Side-chain replacements in a minibinder for 6-carboxy-5,6,7,8-tetrahydropterin synthase

The starting design is a 64-residue minibinder with an opening loop and two helices, and how it sits on its target, bacterial 6-carboxy-5,6,7,8-tetrahydropterin synthase, is uncertain. Every structure here is a computed model, and every effect on binding is predicted from the modelled interfaces rather than measured.

Target sequence: MDIFRIFHLQCARRLPALPDSHPCSRMHGHSFKVELTLSGELDPKLGWVLDFADIEAAWQPLHAALDHRTLNDIAGLENPTSENLAIWLWQQLKPALPGLSQIKVMETHDSGCVYRGAP

Starting binder sequence: GRYSNLPDEDETDEFEDFANRKYDERYDREARESGLSGKELNKYMDKNFIKYVEEYYEEWKRLQ

Predicted structure:
């Protein structure tokens, strides 16, 4: 059984690997939606996979570290593509959320990155 | 280094578009006036990014 929770971030970033002519090579404001998917069995007594409050509690320190921040200043996010953000988030969250099975980072309502952990 | 005085979620897209346009205009002006480019210009401009965004938010609020 999969459950999910969506969180919102408002960040500043630039993509330093791009040529100067590319708009994203400059610092700019950007909003992300982050979907965390957890997979597990239903608890036979409680009838859920995990309390959504536990997902929110694991997210709160990352929200404080990322929201309204310049991503490029964070160790490991010097090149903050959606893919690198998804990998970085996984590394931070997986220890606290062992059931984490997927992170989706949406740059727009219809585009983004899906990461399911290292092979 | 956090942003302050930023809009709620519903206003965010409109403000982001406005602020990013204003910042791009300023970036291009600084490039012409300073003669800096690429990494050097980014280092100078990034240092002021939060200050500029806060100025643009005050401007944007007045235009609403």

Replacements are always in the binder. Each mutant is built from the running best, initially the starting design, and compared with it.

1. Which direction does affinity for the target move with p.Glu16Asp/p.Asn20Met? Prediction: downward. In the binder's first helix, one acid is shortened and a polar amide becomes a flexible, nonpolar chain. Neither design can be placed reliably on the target, so contacts cannot explain the decline, and neither replacement can be singled out. The starting design remains the running best.

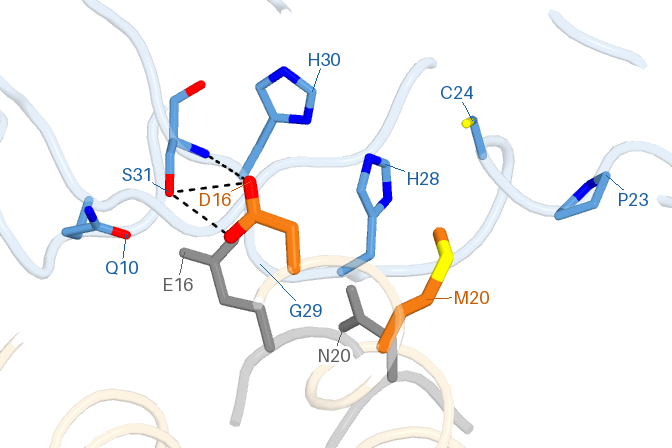
The p.Glu16Asp/p.Asn20Met sites, with old side chains in gray, new ones in orange and target residues, including His28, Gly29, His30 and Ser31, in blue. In every panel, a dashed line is a polar contact in that particular model; only those that persist from model to model count as bonds in the text.

2. Could p.Glu11Leu cost the binder some of its grip on the target? Prediction: no, the modelled grip stays about as before. An acid in the binder's opening loop becomes hydrophobic, but the position on the target is unresolved with either residue. The replacement is not carried forward.

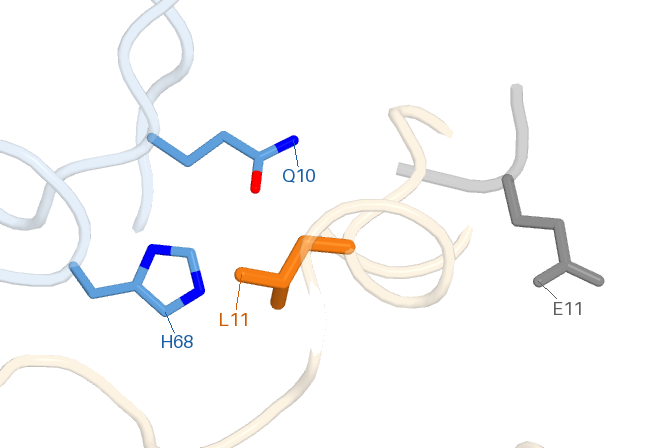
Replacement p.Glu11Leu with target Gln10 and His68, the old binder laid onto the new pose.

3. Should we prioritize p.Asn42Gln when choosing which binders to make? Prediction: yes, expected binding rises sharply. The binder now takes a well-defined position, with Gln42 of its second helix resting against target Arg14. Glutamine keeps the amide and adds a methylene, so the extra reach may be what lets it meet this target loop. This mutant becomes the running best.

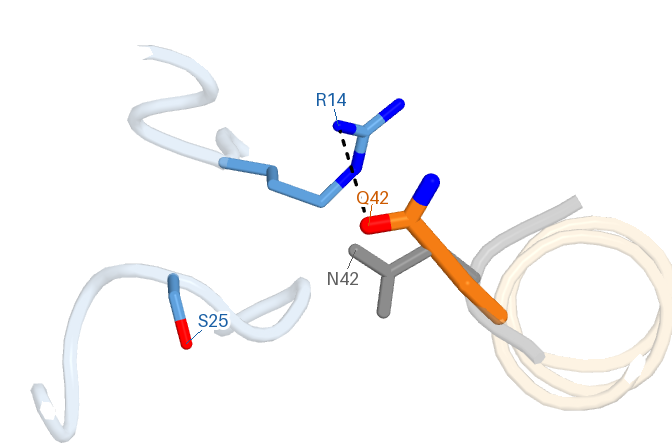
Replacement p.Asn42Gln beside target Arg14 and Ser25.

4. Which way does affinity go with p.Phe49Val? Prediction: steeply downward. In the running best, Phe49 of the second helix lies against target Ala12, Met27 and His28. With valine, the model no longer settles on a placement. A small, branched side chain probably cannot cover the surface that the ring covers, and valine is also less at home in a helix.

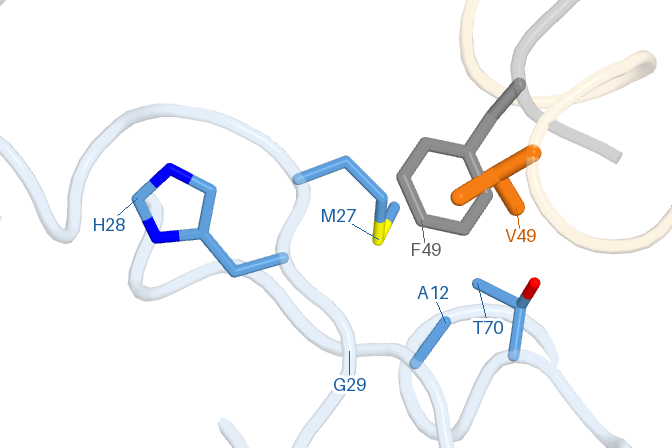
Replacement p.Phe49Val among target Ala12, Met27 and His28.

5. Could p.Asn20Ser loosen the binder's hold? Prediction: yes, the computed hold loosens greatly. Binder Asn20 touches target His28 and hydrogen-bonds to the backbone of target Gly29, whereas the serine mutant has no dependable docking position. Serine is also polar, but it is shorter, and a backbone partner has little freedom to move toward it. That suggests reach and geometry matter here.

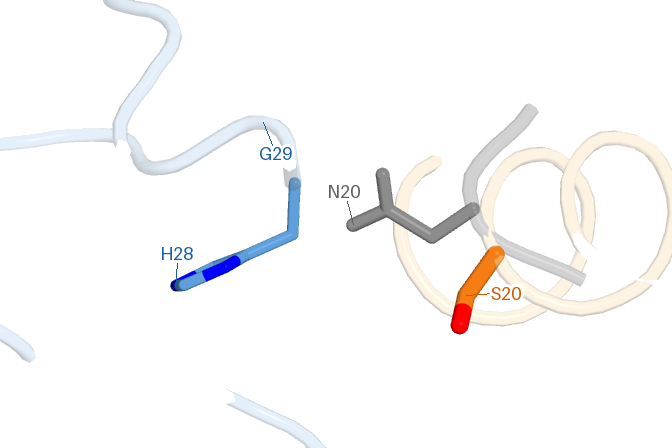
Replacement p.Asn20Ser next to target His28 and Gly29.

6. Does p.Asp24Val deserve priority among the binders we might make? Prediction: no, expected binding falls a long way. Asp24, on the binder's first helix, forms a salt bridge with target Arg26. Valine offers no charge to pair with arginine, which plausibly explains why the arrangement of the complex becomes uncertain.

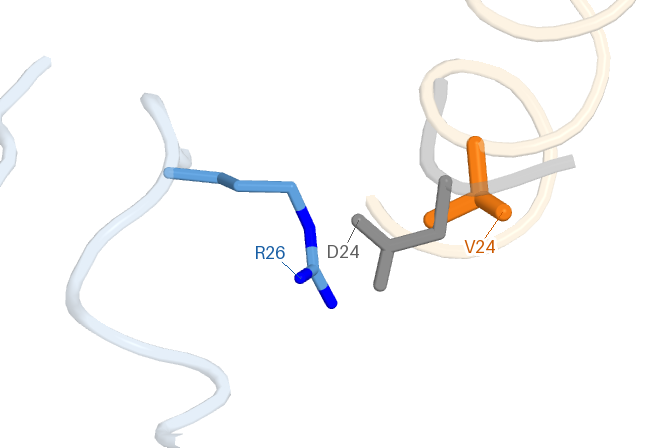
Replacement p.Asp24Val with target Arg26.

7. Where does p.Phe49Arg take the affinity? Prediction: far downward. The binder gives up the ring that meets target Ala12, Met27 and His28, and no clear binding mode remains. Arginine has ample length, so reach alone seems insufficient. A flexible, charged chain is probably a poor match for a patch made partly of alanine and methionine.

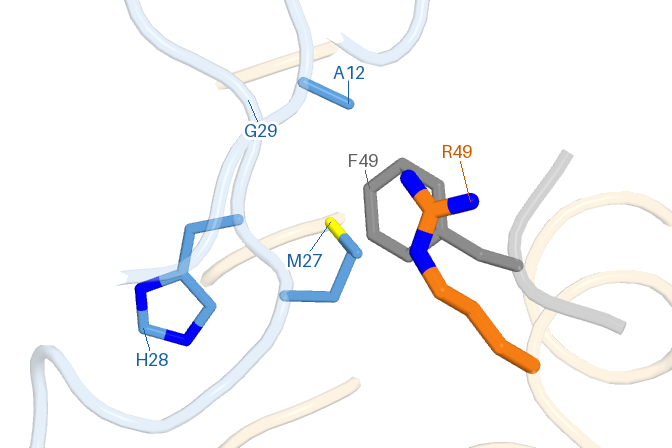
Replacement p.Phe49Arg facing target Ala12, Met27, His28 and Gly29.

8. Might p.Tyr23Met cost some grip? Prediction: yes, the modelled grip loosens. Tyr23 in the binder's first helix leans on target Met27, which the new methionine only grazes. Hydrogen bonds appear elsewhere, from binder Glu16 to the backbone of target His30 and from binder Asp24 to target His28. They apparently do not make up for losing the broad face of the ring.

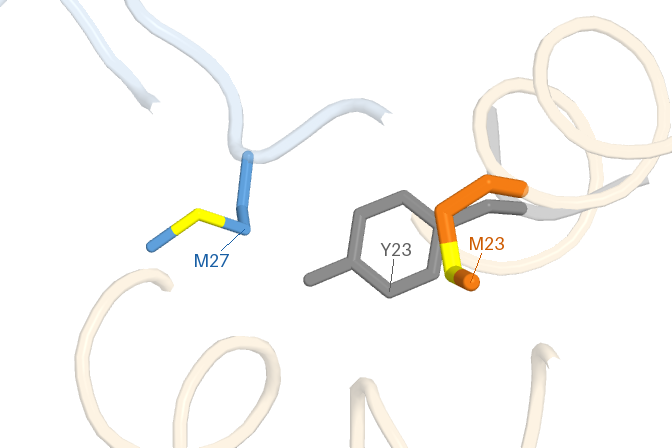
Replacement p.Tyr23Met alongside target Met27.

9. Should p.Asp46Leu/p.Phe49Gln be among the first binders we make? Prediction: no, deprioritize it; computed binding drops heavily. The binder's second helix loses both the acid that pairs with target Arg14 and the ring that covers target Ala12, Met27 and His28. The mutant cannot be positioned with confidence. Either loss could be responsible, and this pairing does not separate them.

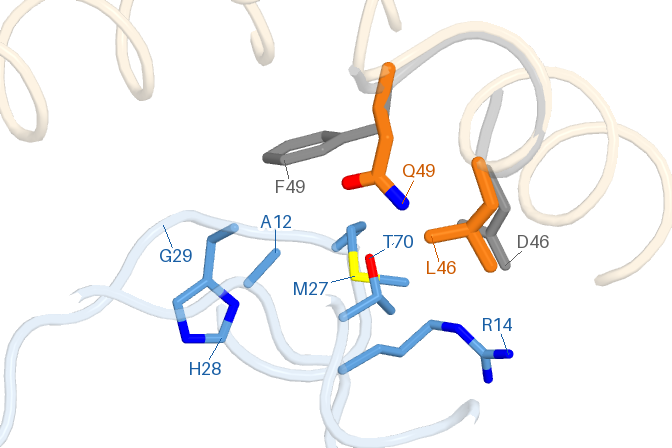
Replacements p.Asp46Leu/p.Phe49Gln near target Ala12, Arg14, Met27 and His28, the mutant laid onto the earlier design's pose.

10. In which direction does p.Glu16Asn/p.Tyr27Gln move affinity? Prediction: strongly downward. Binder Glu16 lies along target Gly29 and His30 and hydrogen-bonds to both the backbone and side chain of target Ser31, while binder Tyr27 rests on target Arg26. With the smaller amides, the placement becomes doubtful. The first helix may lose reach at either site, and we cannot apportion the effect.

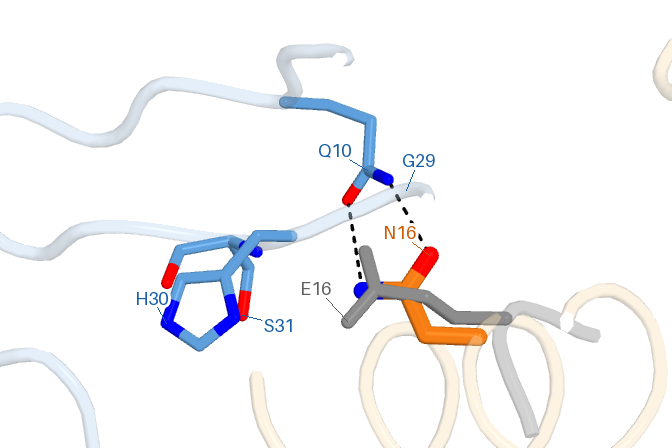
The p.Glu16Asn site with target Gln10, Gly29, His30 and Ser31.

11. Could the grip suffer with p.Phe49Asn? Prediction: yes, it is expected to weaken severely. A short, polar amide takes over from the ring at target Ala12, Met27 and His28, and the docking is again unresolved. Taken with valine and arginine, this suggests that binder position 49 needs a broad, largely nonpolar surface.

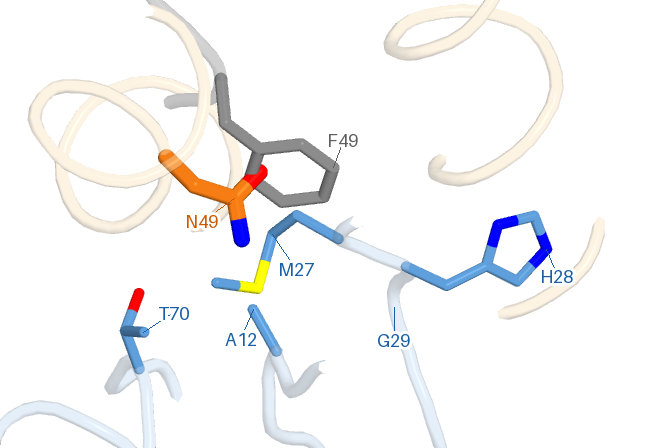
Replacement p.Phe49Asn near target Ala12, Met27 and His28.

12. Is there reason to prioritize p.Tyr3Gln/p.Leu6His? Prediction: no particular reason; computed binding is about unchanged. Both positions lie in the binder's opening loop, and neither keeps a lasting contact with the target before or after, which may explain the tolerance. The binder does shift on the target, but the running best still carries p.Asn42Gln alone.

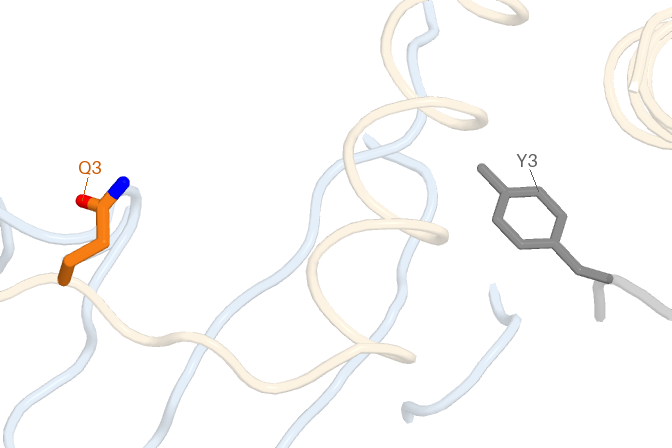
The p.Tyr3Gln site, the old binder laid onto the new pose, with no target residue near enough to draw.

13. Which way does affinity move with p.Phe49Trp? Prediction: essentially nowhere. Binder Trp49 keeps the contacts with target Ala12, Met27 and His28 and extends to Gly29, while binder Arg2 gains a hydrogen bond to the backbone of target Asp67. An aromatic face seems to be what this site requires. The added contacts bring no clear advantage, so the binder keeps Phe49.

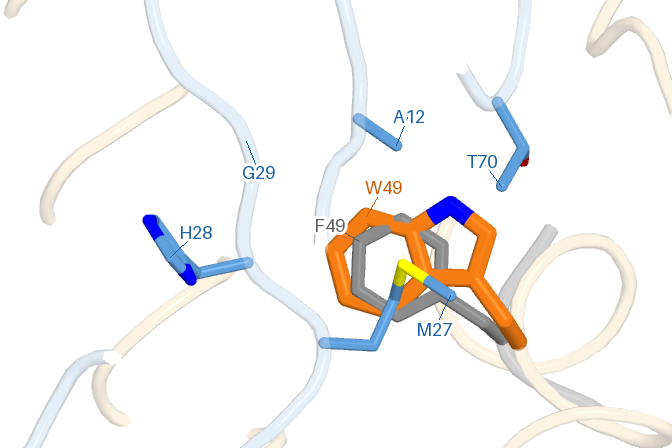
Replacement p.Phe49Trp among target Ala12, Met27, His28 and Gly29.

14. Could p.Arg2Lys weaken the hold on the target? Prediction: no, the modelled hold is much as before. The positive charge near the binder's amino terminus is preserved, and neither side chain engages the target consistently in this comparison. There appears to be little to disturb, and the running best retains Arg2.

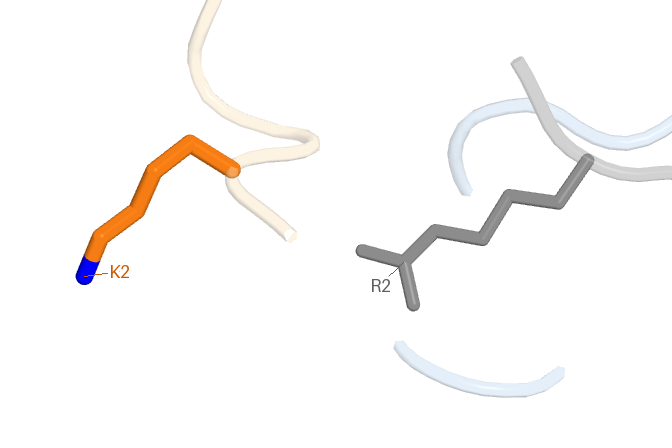
Replacement p.Arg2Lys, the old binder laid onto the new pose, with no target residue within drawing range.

15. Should we move p.Asn20Glu/p.Asp28Glu up the queue? Prediction: no, expected binding falls sharply. Binder Asn20 meets target His28 and the Gly29 backbone, and binder Asp28 forms a salt bridge with target Arg26. The mutant lacks a trustworthy placement. Glutamate keeps the charge at position 28, but at position 20 it is longer and cannot donate a hydrogen bond as the amide can. That would fit the serine result, though neither replacement is isolated here.

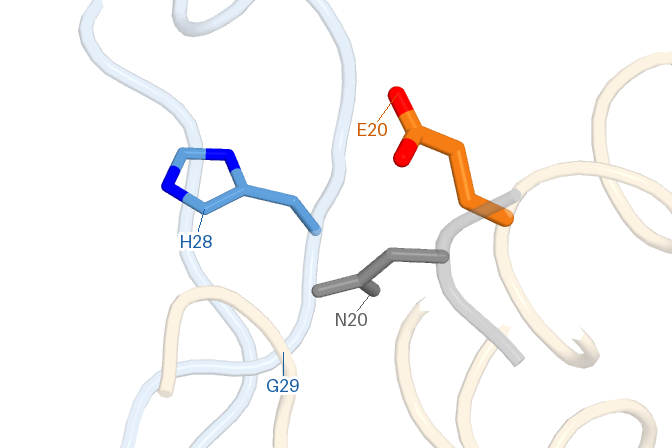
The p.Asn20Glu site beside target His28 and Gly29.

16. Where does affinity head with p.Asp46Tyr? Prediction: far downward. The salt bridge from binder Asp46 to target Arg14 is removed, this time with binder Phe49 intact, and the complex again becomes ill-defined. Neither tyrosine nor the earlier leucine carries a negative charge, so a small acid seems to suit this position, although added bulk may also hurt.

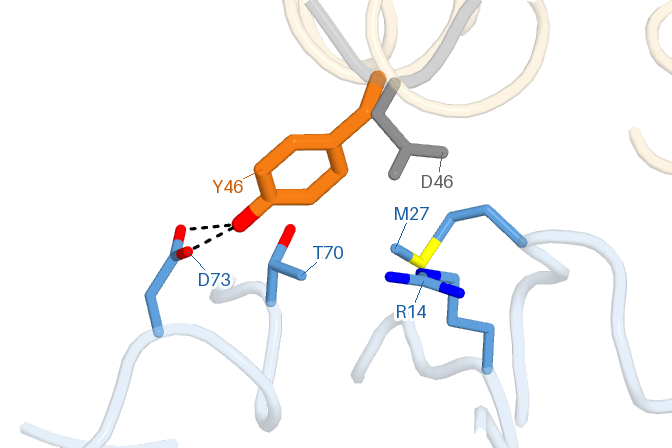
Replacement p.Asp46Tyr with target Arg14, Met27, Thr70 and Asp73.

17. Could p.Tyr23Phe/p.Phe49Ile cost the binder any grip? Prediction: yes, the computed grip loosens drastically. Both original binder residues touch target Met27, and the mutant finds no convincing position. Position 23 loses only a hydroxyl, while position 49 loses its aromatic ring. The earlier mutants make isoleucine the likelier cause, but a role for the hydroxyl cannot be excluded.

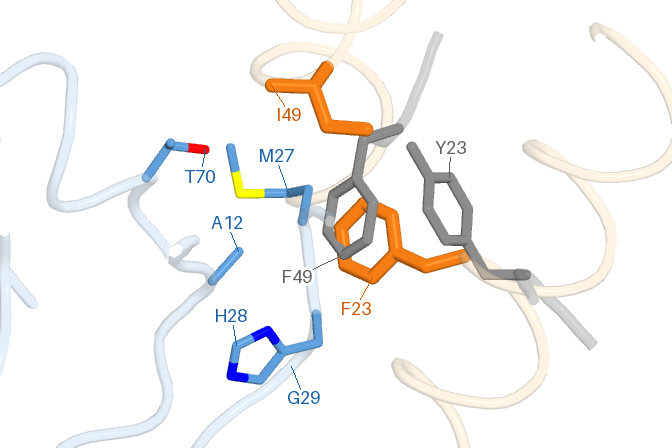
Replacements p.Tyr23Phe/p.Phe49Ile around target Ala12, Met27 and His28.

18. Should we give priority to p.Glu16Trp/p.Ile50Trp? Prediction: yes, expected binding rises greatly. Binder Ile50 has no persistent target partner, whereas Trp50 lies against target Cys11, Ala12, His68 and Arg69 and hydrogen-bonds to Thr70. Binder Trp16 stays on target Gly29 and trades glutamate's hydrogen bonds with target Ser31 for bonding to Gln10. Elsewhere, the backbone of binder Gly1 bonds to target Asp67, binder Glu9 and Asp46 meet target Lys33 and Met27 respectively, and binder Thr12 leaves target Gln10. Indole offers both a broad surface and a hydrogen-bond donor, which plausibly suits these partly polar sites, though neither tryptophan can be credited alone. Both enter the running best.

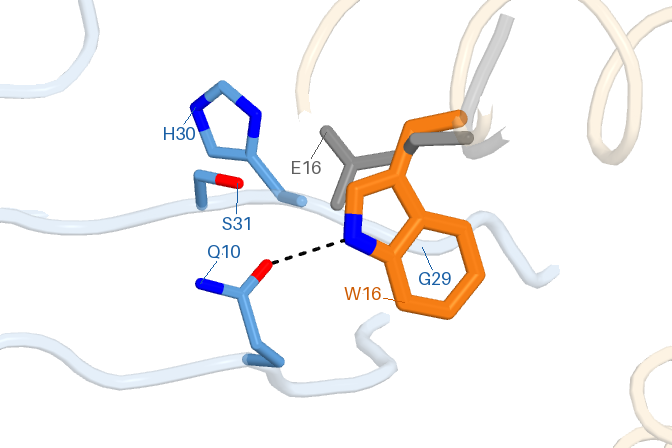
The p.Glu16Trp site with target Gln10, Gly29, His30 and Ser31.

19. Which direction does affinity take with p.Glu11Leu on this running best? Prediction: strongly upward. Binder Glu11 makes no sustained contact, but Leu11 nestles against target Gln10 and hydrogen-bonds to it through its own backbone. Other loop contacts change too: binder Arg2 gains a salt bridge with target Asp67 and a hydrogen bond to His68, and the backbone of binder Gly1 switches from target Asp67 to Arg69. Binder Tyr3 and Glu9 stop packing against target His68 and Lys33, respectively. The same replacement makes little difference in the starting design, so leucine probably helps only once the rest of the binder is seated. It is kept.

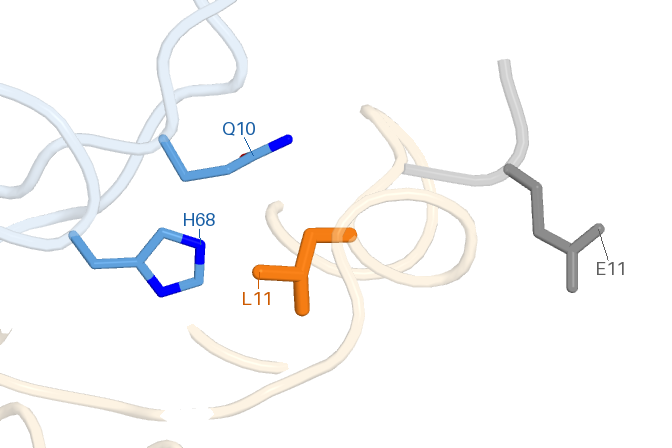
Replacement p.Glu11Leu near target Gln10 and His68, the old binder superposed on the new pose.

The best design overall carries p.Glu11Leu/p.Glu16Trp/p.Asn42Gln/p.Ile50Trp. It is predicted to bind far better than the starting design, and its interface is modelled with confidence.

Final binder sequence: GRYSNLPDEDLTDEFWDFANRKYDERYDREARESGLSGKELQKYMDKNFWKYVEEYYEEWKRLQ

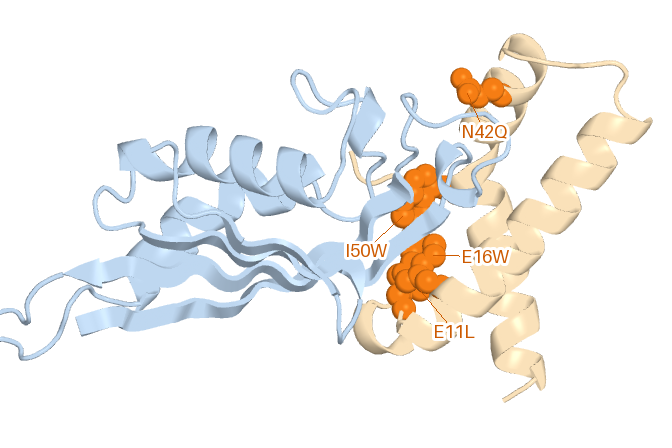
The whole final complex, with the target in pale blue, the binder in pale orange and side chains that differ from the start as orange spheres.

What, then, does this target want from a binder? The predictions favor broad aromatic side chains: phenylalanine or tryptophan at binder position 49 over target Ala12, Met27 and His28, and tyrosine at 23 against target Met27. They also favor tryptophans at binder positions 16 and 50, tested only as a pair, which combine packing with hydrogen bonds to target Gln10 and Thr70.

Around these rings, the predictions favor acids opposite the target's arginines. Binder Asp24 and Asp46 pair with target Arg26 and Arg14, while binder Tyr27 and Asp28 also engage Arg26, though their separate worth is untested. Reach appears to matter for binder Gln42 at target Arg14 and for binder Asn20 at the target Gly29 backbone. With these in place, leucine is favored at binder position 11, beside target Gln10.

The predictions argue against small or nonaromatic residues at binder position 49, uncharged substitutes at 24 or 46, methionine at 23 and serine at 20. They also favor trying a neutral replacement again once the surrounding interface has changed.